A glutamine, the only one in its chain, sits on a helix among the alanines and leucines of this binding site. The target is the microcompartment protein CcmK/EutM from Pseudomonadota, possibly one domain of it, and the binder is a nanobody, numbered sequentially along its chain. All structures and binding effects here are computed, not observed.

Target: MEKDLARHVIRVAFRNAAELQGLLVLLKEHCSAEEYKVYAAGIASAIDGIGAGLTNKVLSSHPDLAEEIEASLAKYDRLI

Starting nanobody: QVQLQESGGGLVMTGGSLRLSCAVSGRTSFGYITAWFRQAPGKEREFVSGMSVLSGRTYSADSVKDRFTISRDKTKNTVYLQMNSLKPEDTAVYYCAAGSGVRLSSGTNDDKYPYWGQGTQVTVSS

Folding the sequences together gives this model.
């Protein structure tokens, strides 16, 4: 895939993983401990799937993007 | 899924040093945060130090920031916590935690981390 599409895929992957992690805070606050454990396991699996299925695969074919991503996170505390 | 295993805990005298290791195994995603937490008996678990493995940025609690250093060995997929000038108040079980897509600025909350090790005991004696 072209590099600009690769950047977009990685941006979407990072944003969605962060949003799913935000659910853990909400669910812990409003669910029983037993219910929270079920959803936390599911959310962890989903986040790993995003990383393994999208982020890692894009970076294997576009390894130079890793340095670009690191620079963005260092400068802005987010990927832009 | 990710598995975390802490090691390097033990008994040390006040003023001494220890290095904790967190071995990360299983399916790892690029761009995750690894953090150390600790829990003393009868207290809430508290953040110690964290690292974005992609950006290399680190963040440490004020109580330890000039004594503890977090680092990473990319070749071994291992994160370290170097603890210097140890005090009896550092006595706790130390936990390694990991989370994909966590922003470092919010990584001080243990709720952000789906993956946890079993812990390693650090005891600092007078």
């Amino acid at each position: 895939m072209e590099k600009d599409l690769a950047r977009h895929v990685i941006r979407v992957a990072f944003r969605n993983a962060a949003e799913l992690q935000g659910l853990l805070v909400l669910l812990k606050e409003h669910c029983s401990a037993e219910e929270y454990k079920v959803y936390a396991a599911g959310i962890a699996s989903a986040i790993d799937g995003i990383g393994a299925g999208l982020t890692n695969k894009v970076l294997s074919s576009h390894p130079d993007l890793a340095e670009e991503i690191e620079a963005s996170l260092a400068k802005y505390d987010r990927l832009i | 899924q990710v598995q975390l295993q802490e090691s390097g805990g033990g008994l040390v005298m006040t003023g001494g040093s220890l290095r904790l290791s967190c071995a990360v195994s299983g399916r790892t995603s690029f761009g995750y945060i690894t953090a150390w937490f600790r829990q003393a008996p009868g207290k809430e678990r508290e953040f110690v130090s964290g690292m974005s493995v992609l950006s290399g940025r680190t963040y440490s609690a004020d109580s330890v920031k000039d004594r503890f250093t977090i680092s990473r060995d990319k070749t071994k997929n291992t994160v370290y916590l170097q603890m210097n000038s140890l005090k009896p108040e550092d006595t706790a079980v130390y936990y390694c935690a990991a989370g994909s897509g966590v922003r470092l600025s919010s990584g001080t909350n243990d709720d952000k981390y789906p993956y946890w090790g079993q812990g390693t005991q650090v005891t600092v004696s007078s």

Mutations always name binder residues, and the residues they touch belong to the target. Each step is compared with the working design, the best so far.

The first step is S55G in CDR2, where the serine rests against L73. The mutation is predicted to hurt binding. No reliable pose emerges; glycine may leave the loop too flexible.

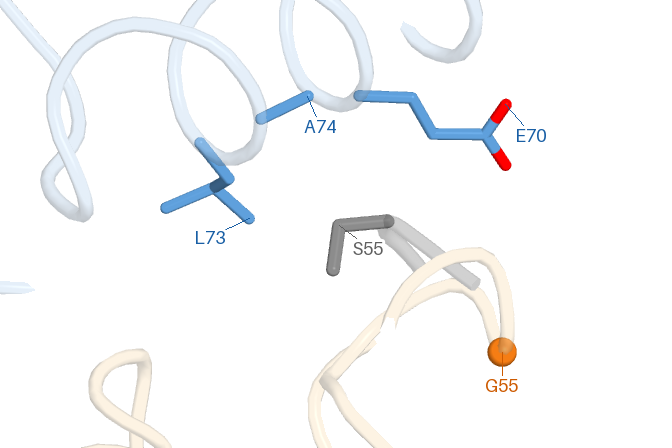
S55G overlaid on the earlier pose near E70, L73 and A74, with the old side chain gray, the new residue orange and target residues blue. Only one of the repeated predictions is pictured each time, with dashes for its possible hydrogen bonds; the text counts only contacts that most of the models share.

S29N changes a CDR1 serine lying against G51. The variant is expected to stick as well as the working design. Asparagine adds hydrogen bonds to N56 and the D48 backbone, without evident benefit, and is not kept.

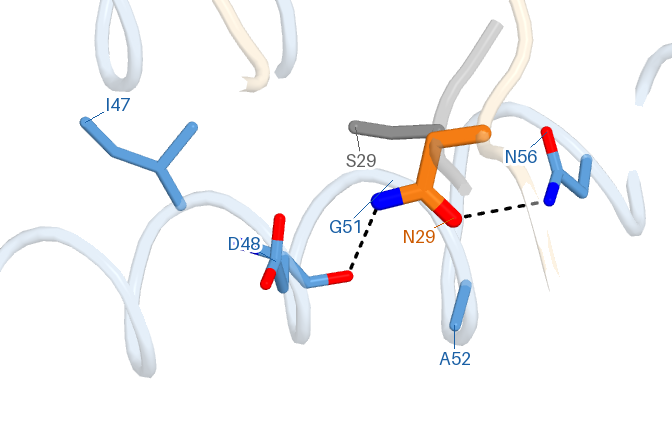
S29N near I47, D48, G51, A52 and N56.

Next come R27V, R57F, S105P and Y115F. R27 grazes S45 and D48, R57 forms a salt bridge with D77, and S105 and Y115 hydrogen-bond to D77 and D48 respectively. The variant seems to bind less strongly in the model. Its placement is uncertain, and the loss of polar groups is a plausible collective cause.

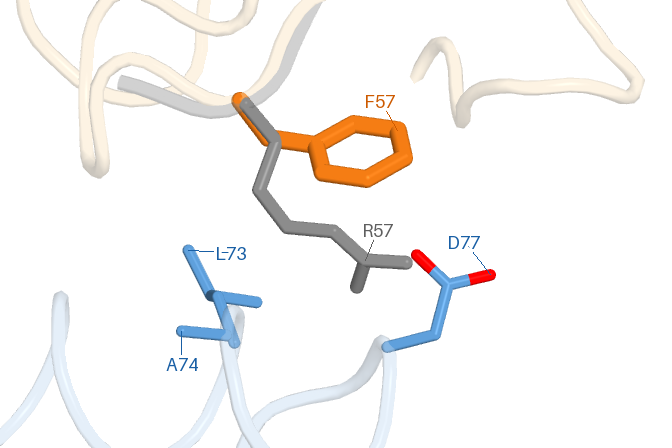
R57F overlaid on the earlier pose near L73, A74 and D77.

S29H, R103Y, L104F and Y115G alter the serine on G51, an arginine near the like-charged R78, a leucine brushing D77, and the tyrosine holding A44 and D48. Together they weaken the predicted association. Again no dependable pose results. Both this set and the previous one remove Y115, though neither isolates it.

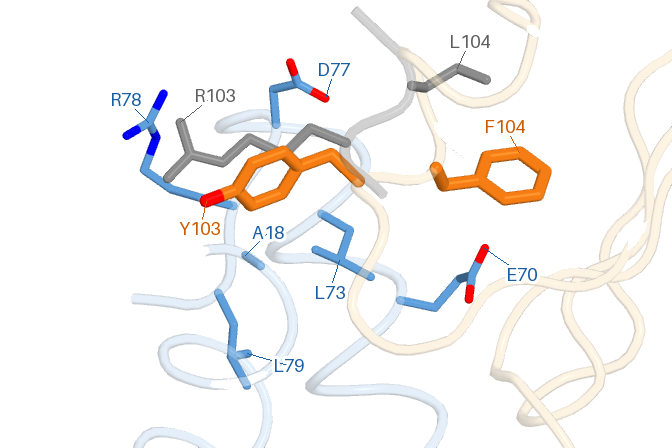
R103Y and L104F near A18, E70, L73, D77, R78 and L79.

The next step combines T34L, S55T, S100A and P114Y. T34 has no steady contact, S55 touches L73, S100 meets Q21 and I47, and P114 lies on L24 and A44. Computed affinity does not move. The pose shifts: T55 of the binder hydrogen-bonds to E70 and Y114 reaches I47, but L54 leaves E70 and L73. Gains and losses may cancel, and the set is dropped.

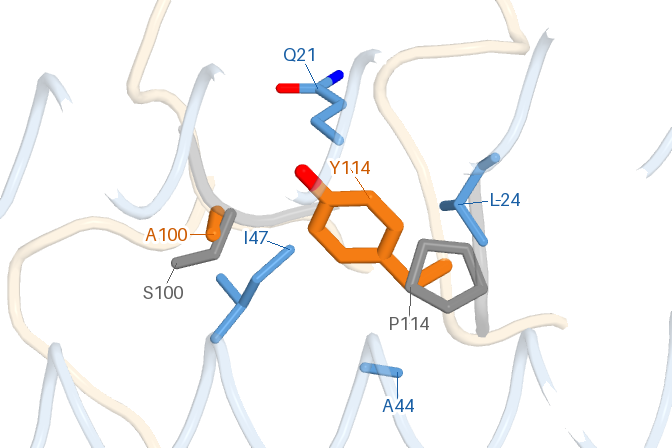
P114Y and S100A near Q21, L24, A44 and I47.

R57W replaces the CDR2 arginine that pairs with D77, lies on A74 and bonds to the L73 backbone. Predicted binding is impaired. No convincing pose is found, perhaps because of the lost charge or the rigid ring's bulk.

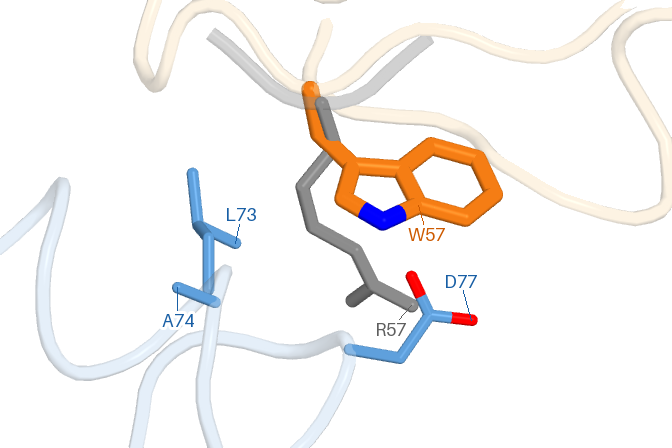
R57W overlaid on the earlier pose near L73, A74 and D77.

S29P, R57S, G101R and K112G change that same arginine, the serine on G51, a glycine skimming A17, A18 and Q21, and a lysine on V25. The set is predicted neither to help nor to hurt. All the new residues touch only lightly, while a shifted pose lets Y32 bond to D48. R57 is dispensable here, suggesting that bulk was part of tryptophan's problem. The starting design stays.

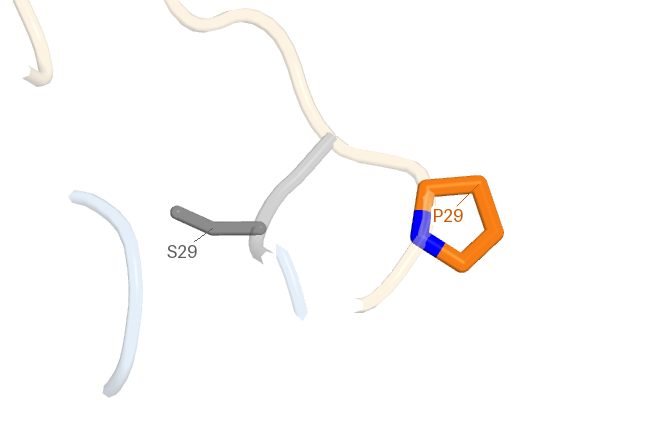
S29P, with the old binder overlaid on the new pose.

S29N and P114Y return alongside S106W and K112Y. Beforehand, S29 touches G51, P114 touches L24 and A44, K112 touches V25, and S106 has no steady partner. This binder is expected to stick far better and becomes the working design. W106 covers A18 and Q21, Y112 lies on Q21 and V25 with a backbone hydrogen bond to Q21, and Y114 spans Q21, L24, A44 and I47. N29 bonds to D48. The CDR3 rings probably bury helical surface that the old residues left exposed, although no single mutation can claim the gain.

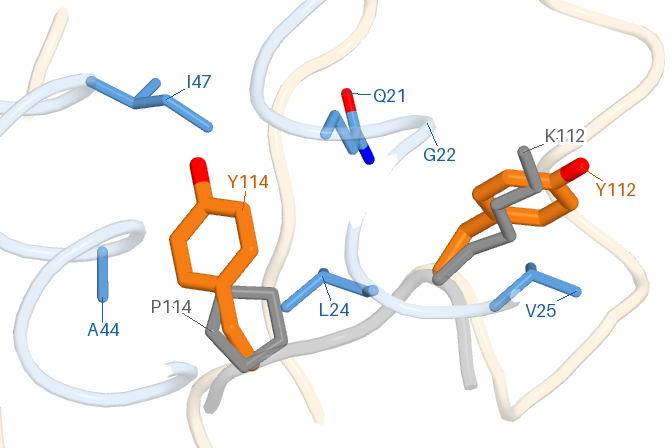
P114Y and K112Y near Q21, G22, L24, V25, A44 and I47.

F30D changes a CDR1 phenylalanine that lies on N56 and L59 and bonds to N56 through its backbone. The variant appears to bind more strongly in the model and is carried forward. Aspartate keeps those contacts, while N29 and Y32 reach I47 and L54 reaches L59. The smaller residue may let its neighbors settle closer.

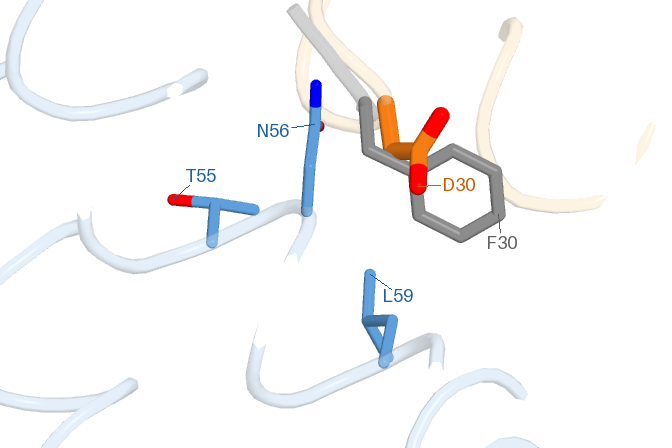
F30D near T55, N56 and L59.

V102L lengthens a CDR3 valine seated on F14, A17 and A18. It greatly weakens the predicted association. Leucine adds Q21, but CDR1 loses contacts with I47 and L59, suggesting that the longer side chain props the binder away.

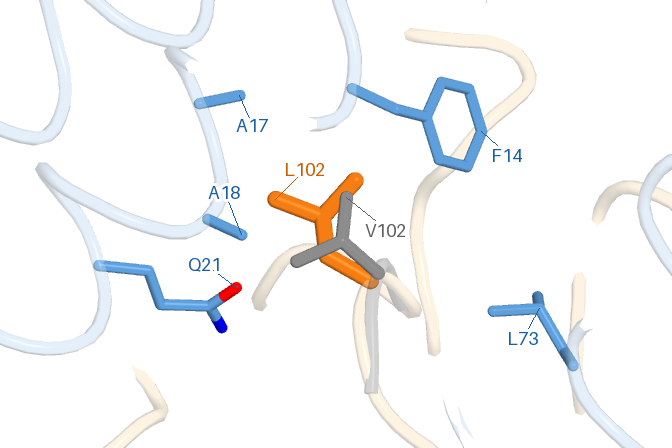
V102L near F14, A17, A18, Q21 and L73.

S100A removes the hydroxyl from a CDR3 residue whose backbone bonds to Q21. Computed affinity holds steady. The backbone bond survives, so the hydroxyl seems unnecessary, but the working design keeps serine.

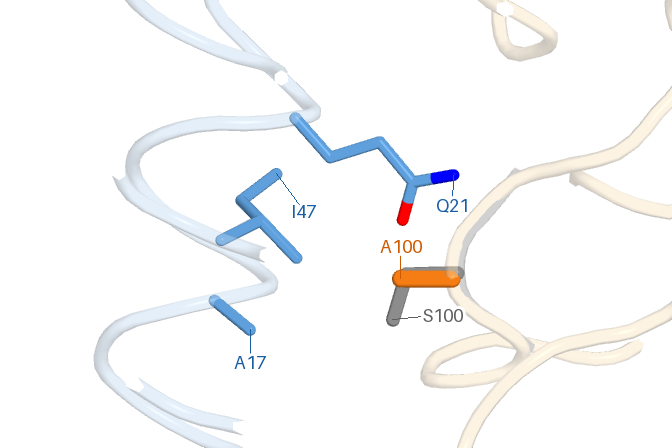
S100A near A17, Q21 and I47.

G101A adds a methyl group to the neighboring glycine, which only grazes L73. Predicted binding is severely impaired. Alanine brushes F14 and L73, and CDR1 again loses contacts with I47 and L59. This pose may need glycine's size or backbone freedom; the arginine tolerated earlier came with other mutations and a different pose.

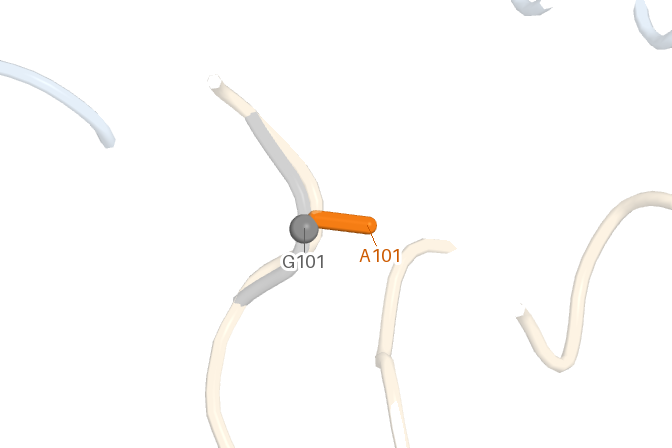
G101A in the binder's CDR3.

D30Q, G31T, R57Y and G101T follow. D30 holds N56 and L59, while the others touch lightly: G31 at F14 and T55, R57 at E70 and A74, and G101 at L73. The set is predicted to hurt binding badly. T31 settles on F14 and T55, but Q30 keeps only its backbone bond. Given the alanine result, losing G101 is a likely contributor.

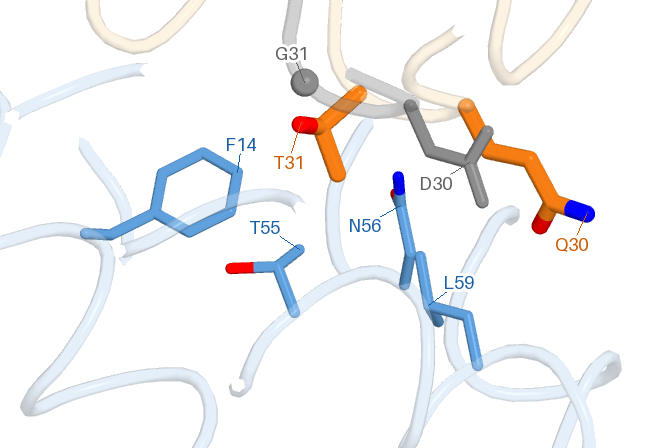
D30Q and G31T near F14, T55, N56 and L59.

S55G is tried again, now that the serine rests on and hydrogen-bonds to E70. The variant is expected to stick less well. Glycine bonds to E70 through its backbone, but L54 leaves L59 and A66. As before, serine may be steadying CDR2.

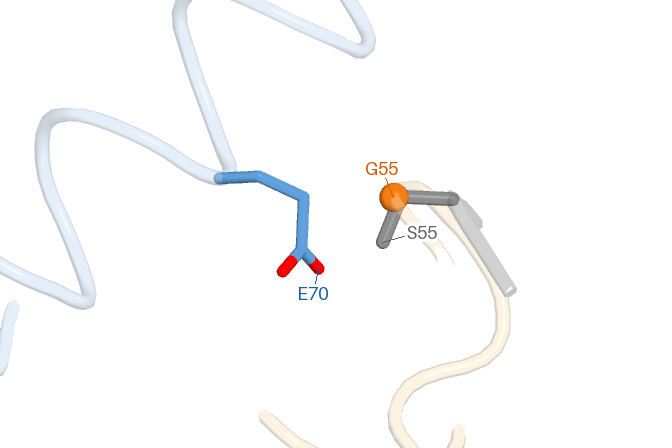
S55G beside E70.

S100T adds a branch to the serine whose backbone bonds to Q21. The variant seems to bind less strongly in the model. Threonine keeps the bond and adds packing on Q21 and I47, so contacts alone do not explain the loss. Since alanine is tolerated, branching may strain the loop.

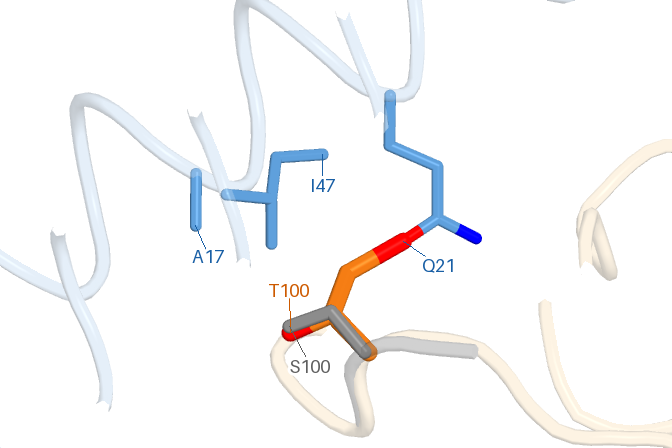
S100T near A17, Q21 and I47.

D111F replaces the CDR3 aspartate that forms a salt bridge with K28. It sharply weakens the predicted association. The ring lies across L24, V25, K28 and Y36, but this packing apparently cannot replace the charge pair.

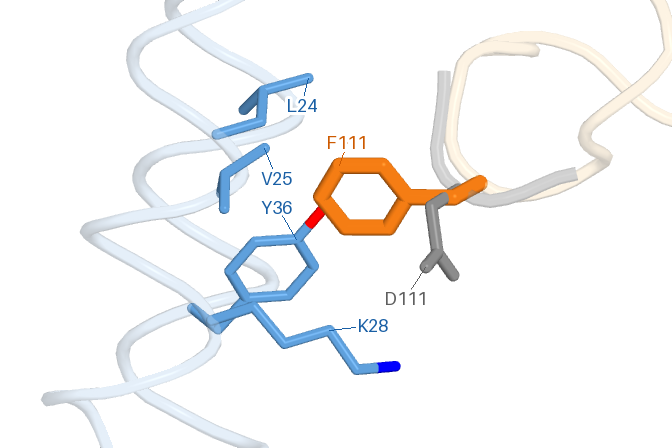
D111F near L24, V25, K28 and Y36.

Y112L changes the tyrosine that covers Q21 and V25 and bonds to Q21 through its backbone. Computed affinity falls steeply. Leucine touches both residues but loses the bond, and several CDR1 contacts disappear. The broad ring probably helps seat the whole binder.

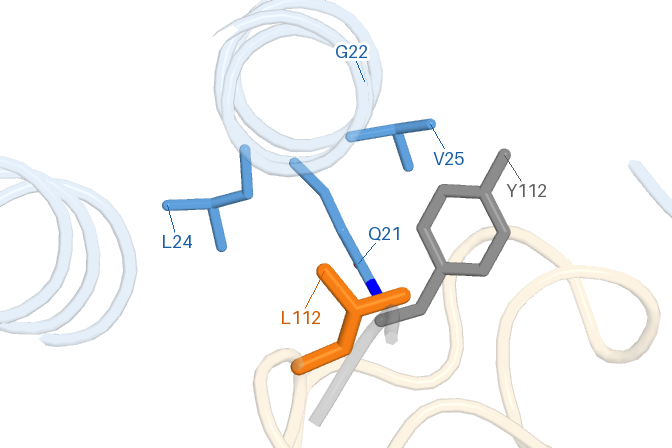
Y112L near Q21, G22, L24 and V25.

G31D gives a side chain to the CDR1 glycine that skims F14 and T55. Predicted binding is improved, and the mutation is kept. D31 lies against F14 and N29 regains G51, although T28 loses its bond to N56. Aspartate gains no salt bridge, so packing or a stiffer loop may be responsible.

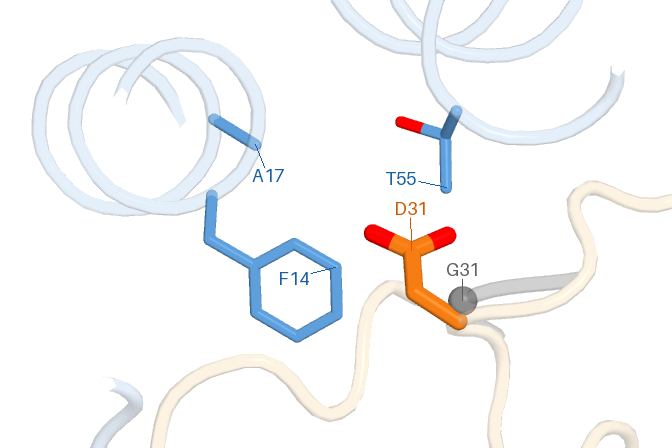
G31D near F14, A17 and T55.

The best design carries S29N, F30D, G31D, S106W, K112Y and P114Y. It has a confidently modelled interface and is predicted to bind far better than the start.

Final nanobody: QVQLQESGGGLVMTGGSLRLSCAVSGRTNDDYITAWFRQAPGKEREFVSGMSVLSGRTYSADSVKDRFTISRDKTKNTVYLQMNSLKPEDTAVYYCAAGSGVRLSWGTNDDYYYYWGQGTQVTVSS

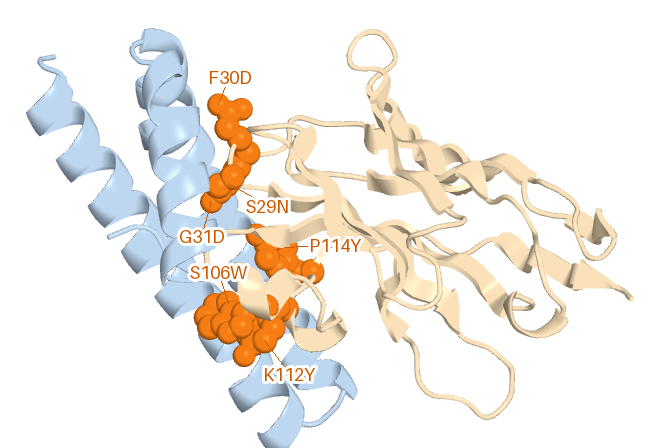
The final complex, with the target pale blue, the binder pale orange and side chains that differ from the start as orange spheres.

The predictions favor aromatic CDR3 residues around the target's Q21: W106 over A18 and G22, Y112 over V25, and Y114 over L24, A44 and I47. Of these, only Y112 is tested alone. Beside them, the binder does best staying compact, with serine or alanine at 100, glycine at 101, and valine at 102 against the target's F14, A17 and A18.

Around this core, the models favor an acidic residue at 111 facing K28, a serine at 55 facing E70, and aspartates at 30 and 31 near N56 and F14. Binder residues S105 and Y115 keep their hydrogen bonds to D77 and D48, though their individual worth is untested. The changes to avoid are added bulk at 100 to 102, glycine at 55, tryptophan at 57, leucine at 112, and trading the K28 salt bridge for hydrophobic contact.